Scientist: This site mixes greasy side chains with charges and strand backbone, so a binder has to cover nonpolar surface without stranding polar groups away from water. The target is outer membrane lipoprotein blc from Chlorobiaceae, and the binder is a 67-residue, three-helix minibinder.

Target sequence: MFRKLFTSSKPVTRGPETVAQVDVRKYCGTWYEIASFQPKEQRSCTKTKAEYTLNSAGYVDVRNSCRKKGRERAIRARAYVLPDSGNAKLLVKFFRIIKGDYWIVSLADDYAWAAVSSPAMRSLWILSRTPYMEDSVYEGIVRMLEDKGFDVARLRKTPQGE

Starting binder: MSEEIRELLARAMRLFRRVIEKYAASGLTANMFEEIAERYREYIEGLSEEEQRREIEEFISALEAML

Structure prediction before any mutation:
């Protein structure tokens, strides 16, 4: 029954265009969050990152972590590539019953950074292989996302530390 | 939707937010969970009252086990 909850909503006819193809194995590894549309109240973590590992069963093991109030907080999930999406649309399942859409809307040719959103464009994340990103690279990504229709004024930099 | 079901759903959503606060480690997870919460109400509204109660009570039990 929960499977229908996440698949029974109206089709998103005008969601953002995703990248044409993704090599899932190359996409795996560590991603640091450089910026995102952050939840209300600025109570977000510092040092936010995601670790993706391709499982031999064909799904991606996900570990999202950050530091909050001096402690590491972490959550695990499984991500499944949606068919006919060029591997650019994934369904992320938490606790077997909580599911979210993960759409790769831009990706560097060398996989050094990525931009990920939800279909409704209510969520946006800028990810990097390192915890830092050159300002000129960041500004270029933001301009490209604005051209794609994202409300980039909502982006907030994520503290990664020193 | 009956007042009883509305109250059960409100309780489930408060528990879900506590699960988010306990386990959500990043903006990736927290934003995704907020969108899921919006869709859950629509899903429940599409069920019969008997199914609504059963579904919400099952969700509450699962959330409580995670806290």
């Amino acid at each position: 029954m929960f499977r229908k909850l996440f698949t029974s909503s109206k089709p998103v006819t005008r969601g953002p265009e995703t990248v044409a193809q993704v090599d899932v194995r190359k996409y795996c590894g560590t991603w640091y969050e450089i910026a995102s549309f952050q939840p209300k109240e600025q109570r977000s973590c510092t040092k936010t990152k995601a670790e993706y590992t391709l499982n031999s069963a064909g799904y991606v093991d996900v570990r999202n972590s950050c530091r909050k109030k001096g402690r590491e907080r972490a959550i695990r999930a499984r991500a499944y590539v949606l068919p006919d999406s060029g591997n650019a649309k994934l369904l992320v399942k938490f606790f077997r019953i909580i599911k979210g859409d993960y759409w790769i809307v831009s990706l560097a040719d060398d996989y050094a950074w990525a931009a990920v959103s939800s279909p409704a464009m209510r969520s946006l994340w800028i990810l990097s292989r390192t915890p830092y990103m050159e300002d000129s690279v960041y500004e270029g990504i933001v301009r490209m996302l604005e051209d794609k229709g994202f409300d980039v004024a909502r982006l907030r930099k994520t503290p990664q530390g020193e | 939707m009956s007042e009883e079901i509305r109250e059960l759903l409100a309780r489930a959503m408060r528990l879900f937010r506590r699960v988010i606060e306990k386990y959500a480690a990043s903006g990736l997870t927290a934003n995704m969970f907020e969108e899921i919460a919006e869709r859950y109400r629509e899903y429940i509204e599409g069920l019969s009252e008997e199914e609504q109660r059963r579904e919400i009570e099952e969700f509450i039990s699962a959330l409580e086990a995670m806290l």

Colleague: Every structure and binding outcome here is computed, and none is backed by experiment.

Scientist: Do the binder mutations A25->L and N31->E improve affinity?

Colleague: No, predicted affinity drops. In the binder's loop, A25 shares a backbone hydrogen bond with target C66, while N31 on helix 2 bonds to the backbone of target F37. The mutant cannot be placed reliably, so the cause is unclear. The starting design remains the current lead.

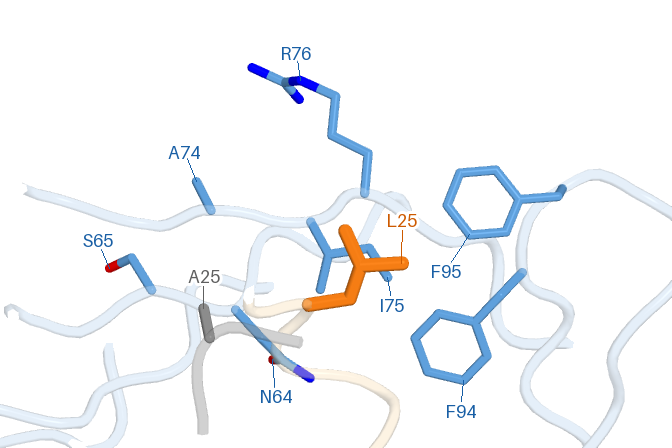
A25->L laid onto the earlier pose, with the old side chain gray, the new one orange and target residues, including S65, A74 and I75, blue. The close-ups each come from a single predicted structure, whose polar contacts are dashed; the discussion ignores those that don't recur across predictions.

Scientist: With N31->D and E55->D, is binding stronger or weaker?

Colleague: Weaker, as modelled, again with no dependable pose. E55 on binder helix 3 only grazes the target to begin with. Both mutants put an acid in place of N31's neutral amide, which suggests that charge is unwelcome beside target P39 and W125.

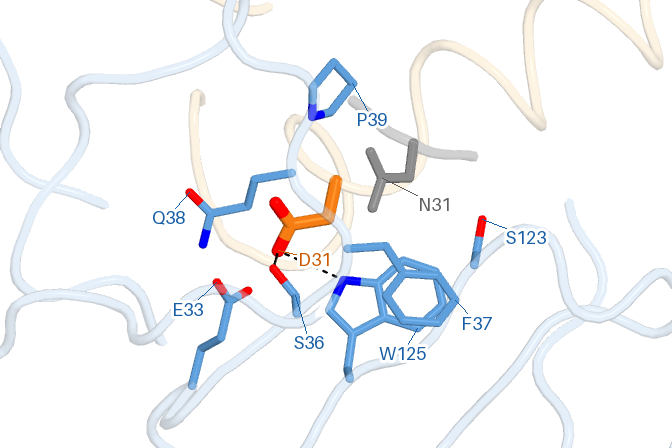
N31->D with target S36, F37, P39 and W125.

Scientist: Is Y43->E with A62->E a gain, a loss or neutral?

Colleague: Neutral in the prediction, so neither is kept. Binder position 43 gives up its contacts with target M1 and L5, and two backbone hydrogen bonds vanish elsewhere. The new E62 forms a salt bridge with target R96, which may offset those losses.

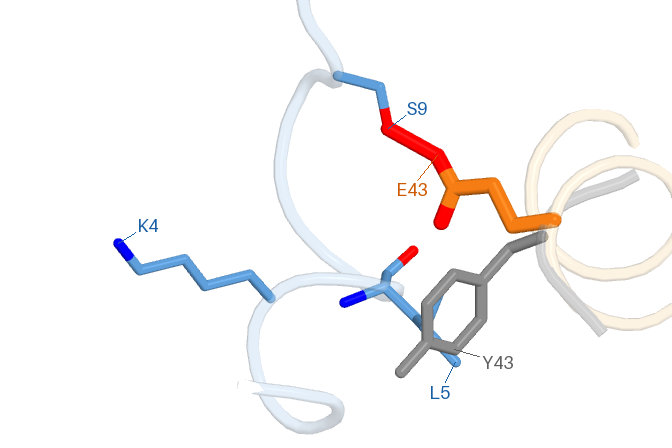
Y43->E with target K4, L5 and S9, the old binder laid onto the new pose.

Scientist: Does affinity improve with S26->G and L28->Y?

Colleague: Yes, predicted affinity improves greatly. Binder L28 rests against target W125. Tyrosine keeps that contact, reaches target V92, F94 and Y102, and hydrogen-bonds to the backbone of G100 and D101. A ring tipped with a hydroxyl seems to serve both the greasy and polar parts of this spot. Binder position 26 loosens its contact with target T48 and the pose shifts, so glycine may contribute too. This becomes the current lead.

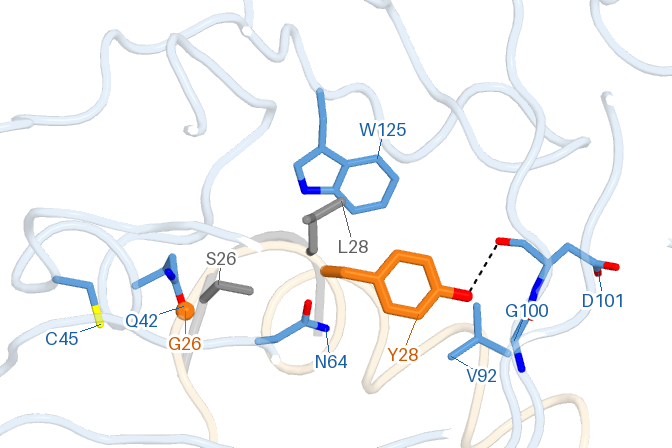
L28->Y and S26->G with target C45, V92, G100, D101 and W125.

Scientist: Stronger or weaker for A24->E with E55->D?

Colleague: Weaker, by prediction. Binder position 24 loses its nonpolar contact with target I75. In the current lead, E55 forms a salt bridge with target R96, and aspartate, one carbon shorter, apparently cannot reach it.

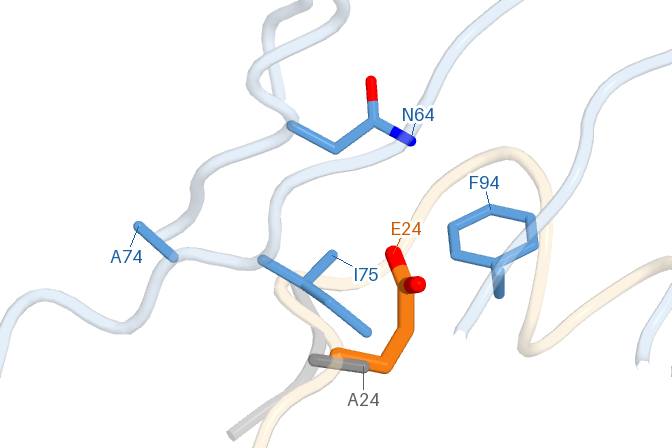
A24->E with target N64, A74, I75 and F94.

Scientist: How would you label A25->N with G27->K: gain, loss or neutral?

Colleague: A large predicted loss. Binder A25 sits against target S65 and C66, while G27 skims target E33, T48 and W125. Larger polar side chains may crowd this loop, but there is no trustworthy pose to confirm it.

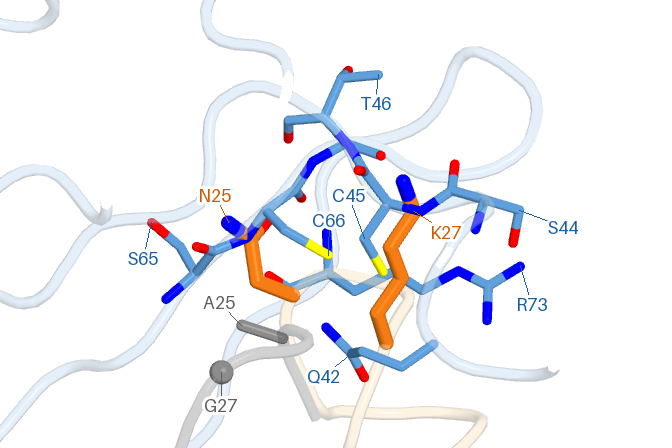
A25->N and G27->K laid onto the earlier pose, with target Q42, C45, S65 and C66.

Scientist: Do Y28->L and N31->D raise affinity?

Colleague: No, computed affinity falls sharply, and no convincing pose emerges. The binder gives up the tyrosine's ring and hydroxyl, along with the amide that bonds to target S36 and F37. Either removal could be costly.

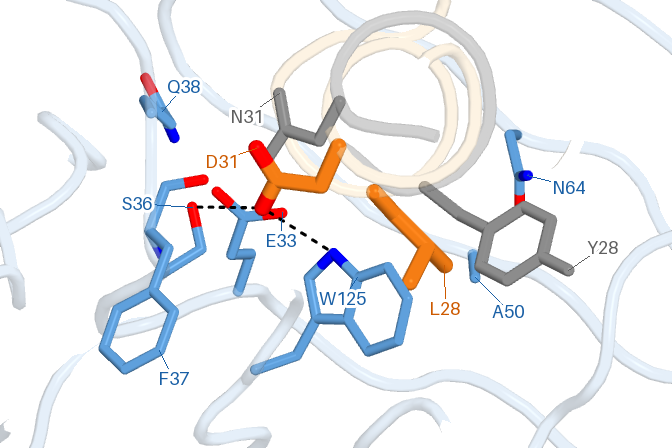
Y28->L and N31->D with target S36, F37, N64 and W125.

Scientist: Which word fits E21->L with E35->W, stronger or weaker?

Colleague: Much weaker, as predicted. Binder E21 only brushes target R73, but E35 hydrogen-bonds to target S118 and S123. Tryptophan cannot accept those bonds as a carboxylate does, a plausible cause, although the mutant's placement is uncertain.

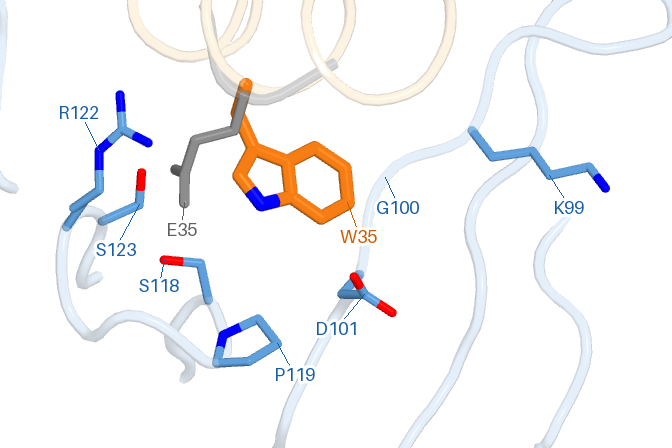
E35->W laid onto the earlier pose, with target S118, R122 and S123.

Scientist: Gain, loss or neutral for K22->F with N31->Q?

Colleague: A modelled loss. Binder F22 adds a backbone hydrogen bond to target R73. Glutamine at 31 bonds to target S36 and W125 but misses the backbone of F37, so the amide's reach may matter, though the two mutations aren't separated.

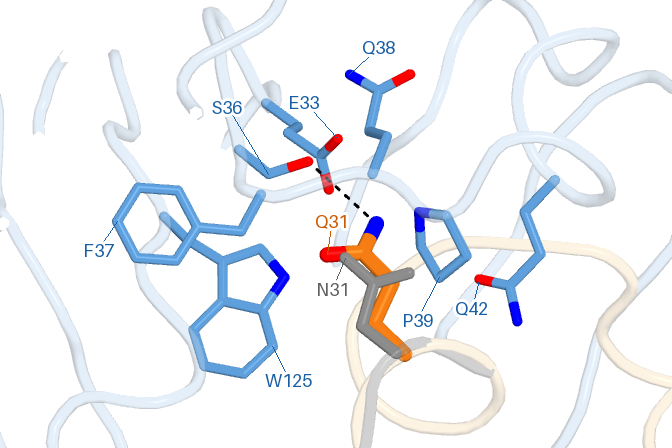
N31->Q with target S36, F37 and W125.

Scientist: Is affinity better with F16->Y and A25->L?

Colleague: No, it is expected to drop. Binder F16 lies against target F95 and I98, whereas tyrosine merely grazes I98. Leucine at 25 reaches target R73, A74 and I75, but the pose shifts and binder Y23 loses its backbone bond to target A74. Extra local packing may come at its neighbours' expense.

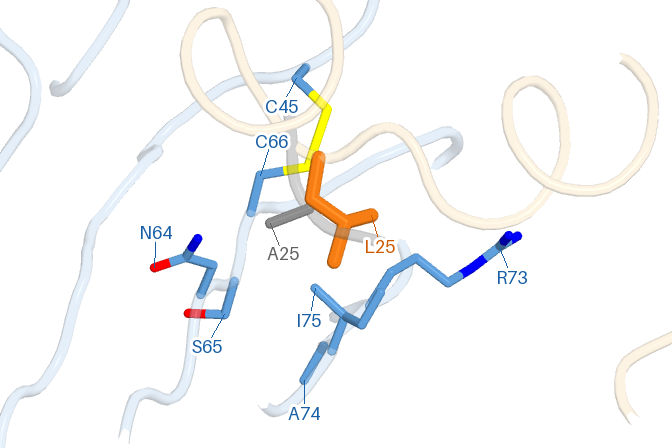
A25->L with target C66, R73, A74 and I75.

Scientist: Do I36->L and I44->L make binding stronger or weaker?

Colleague: Stronger, in the prediction. Binder position 36 switches from target F94 to I98, while position 44 has no consistent target contact before or after. Leucine generally suits a helix better than beta-branched isoleucine, so helix 2 may benefit, but the contacts alone explain little. Both mutations join the current lead.

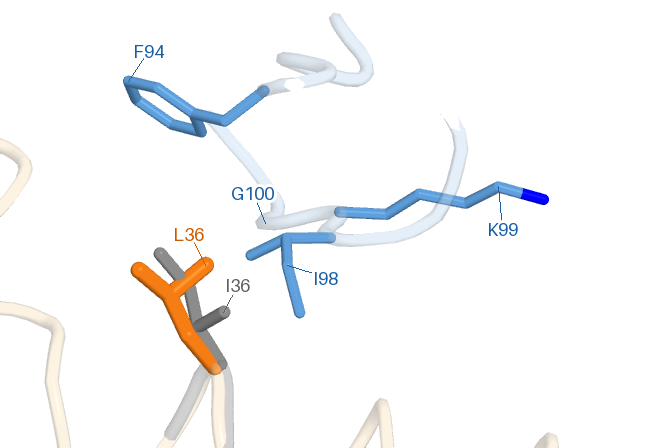
I36->L with target F94, I98, K99 and G100.

Scientist: What label goes on Y40->A with F59->L?

Colleague: A large predicted gain. Alanine at 40 largely withdraws from target I97 and I98, while leucine at 59 keeps phenylalanine's partners, target F95, I97 and I98. Elsewhere, binder E21 gains a backbone bond to target R73, and binder N31 and L36 pick up target P39 and F94, respectively. Less bulk may let the helices settle better. This is now the current lead.

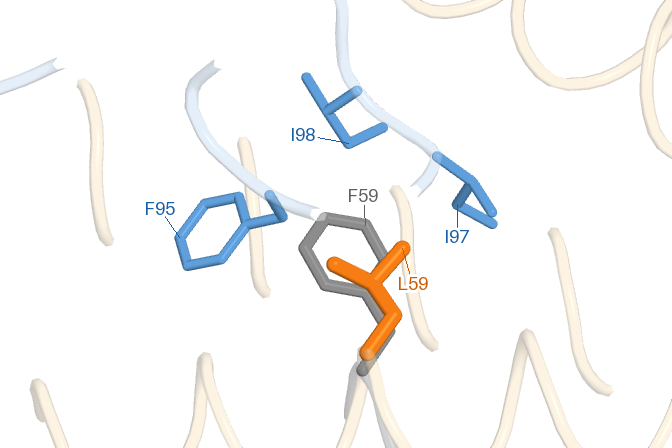
F59->L with target F95, I97 and I98.

Scientist: Does E21->Y with E55->R improve affinity?

Colleague: No, predicted affinity drops steeply. Binder position 21 loses its backbone bond to target R73. Arginine at 55 gives up the salt bridge to target R96, and binder E58 loses its own bridge to that residue. Reversing the charge probably spoils this pairing.

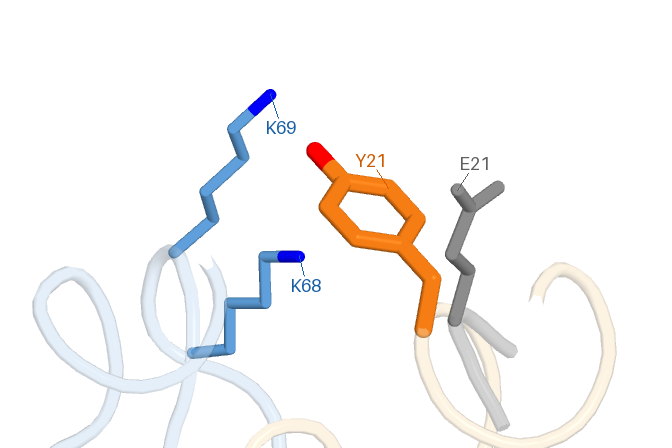
E21->Y with target K68 and K69.

Scientist: Is the mutant with Y23->V and A24->K stronger or weaker?

Colleague: Weaker, as computed. Binder V23 keeps the backbone bond to target A74 and adds packing. However, lysine at 24 lies against target K68 and R73, where positive charges likely repel, and binder E21 loses its bond to R73.

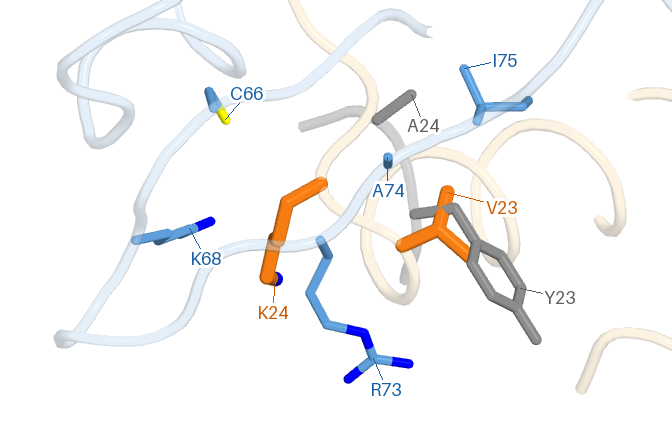
A24->K and Y23->V with target K68, R73, A74 and I75.

Scientist: Is F16->Y with K22->F a gain, a loss or neutral?

Colleague: A large modelled loss, which the contacts don't explain. Binder Y16 still meets target F95 and I98, and F22 gains a backbone bond to target R73. Burying a hydroxyl might be costly, but neither mutation appears alone.

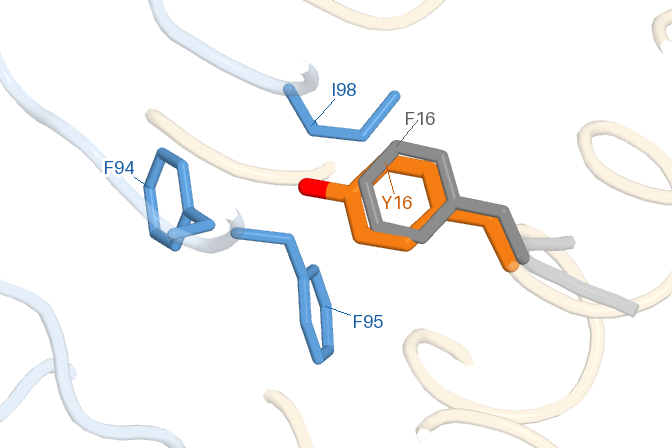
F16->Y with target F94, F95 and I98.

Scientist: Does affinity rise with K22->Y and Y28->K?

Colleague: No, it is predicted to fall a long way. Binder position 22 stays peripheral. Lysine at 28 abandons target V92, F94, Y102 and W125 and the backbone bonds to G100 and D101, and binder N31 loses its bond to target S36. A flexible, charged chain seems a poor substitute for the ring.

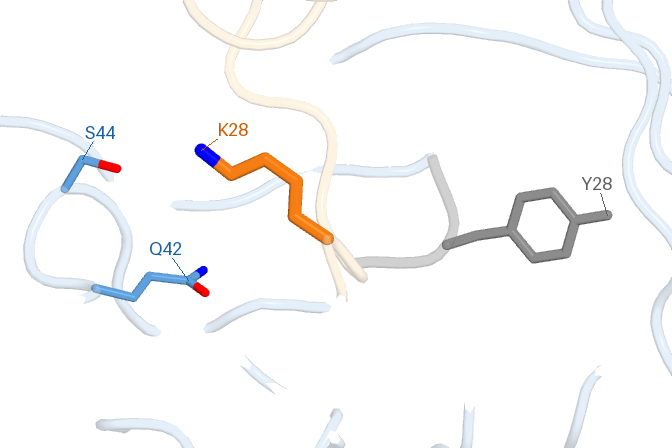
Y28->K with target Q42 and S44, the old binder laid onto the new pose.

Scientist: Stronger or weaker with Y23->H and E55->R?

Colleague: Weaker, by prediction. Binder H23 preserves the backbone bond to target A74. Arginine at 55 still touches target R96 and I97, but like charges now replace the salt bridge, which looks the likelier cause.

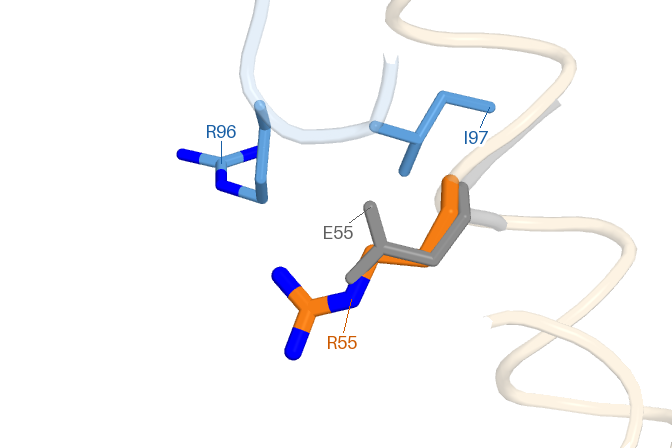
E55->R with target R96 and I97.

Scientist: And A25->P with E58->L: gain, loss or neutral?

Colleague: A predicted gain. Binder A25 only skims target C45 and C66, whereas proline nestles against both, plus K68 and R73. Its compact ring may fill the space and stiffen the loop in a way leucine and asparagine cannot. Binder position 58 loses its salt bridge to target R96, and L36 loses target F94, yet the pair is carried into the current lead.

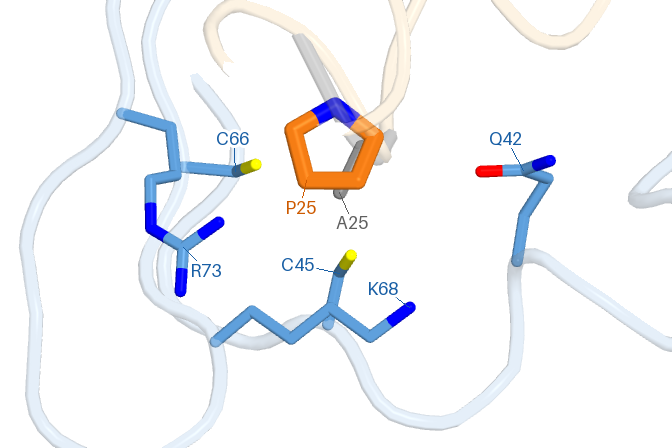
A25->P with target C45, C66, K68 and R73.

Scientist: Which design comes out best overall?

Colleague: That one, with a confidently modelled interface and far better predicted binding than the start. It carries A25->P, S26->G, L28->Y, I36->L, Y40->A, I44->L, E58->L and F59->L.

Final binder: MSEEIRELLARAMRLFRRVIEKYAPGGYTANMFEELAERAREYLEGLSEEEQRREIELLISALEAML

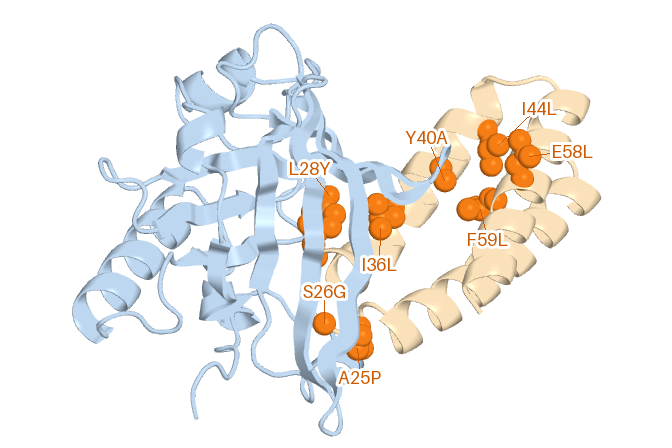
The whole final complex, with the target pale blue, the binder pale orange and side chains that differ from the start as orange spheres.

Scientist: So what does this target want from a binder?

Colleague: On helix 2, the predictions favor tyrosine at 28, lying among the target's aromatics while bonding to its backbone. They favor a short neutral amide at 31 for target S36 and F37, and glutamate at 35 for target S118 and S123. The target's greasy stretch from F95 to I98 suits binder F16, L36 and L59, with a small residue at 40, while target R96 pairs with glutamate at 55. In the binder's loop, they favor proline at 25 and small residues around it.

Because the mutations come in pairs, individual preferences remain inferences. Still, the predictions argue against charge at binder positions 24, 27, 28 and 31, a longer amide at 31, leucine or asparagine at 25, tyrosine at 16, tryptophan at 35, and a shortened or positive side chain at 55.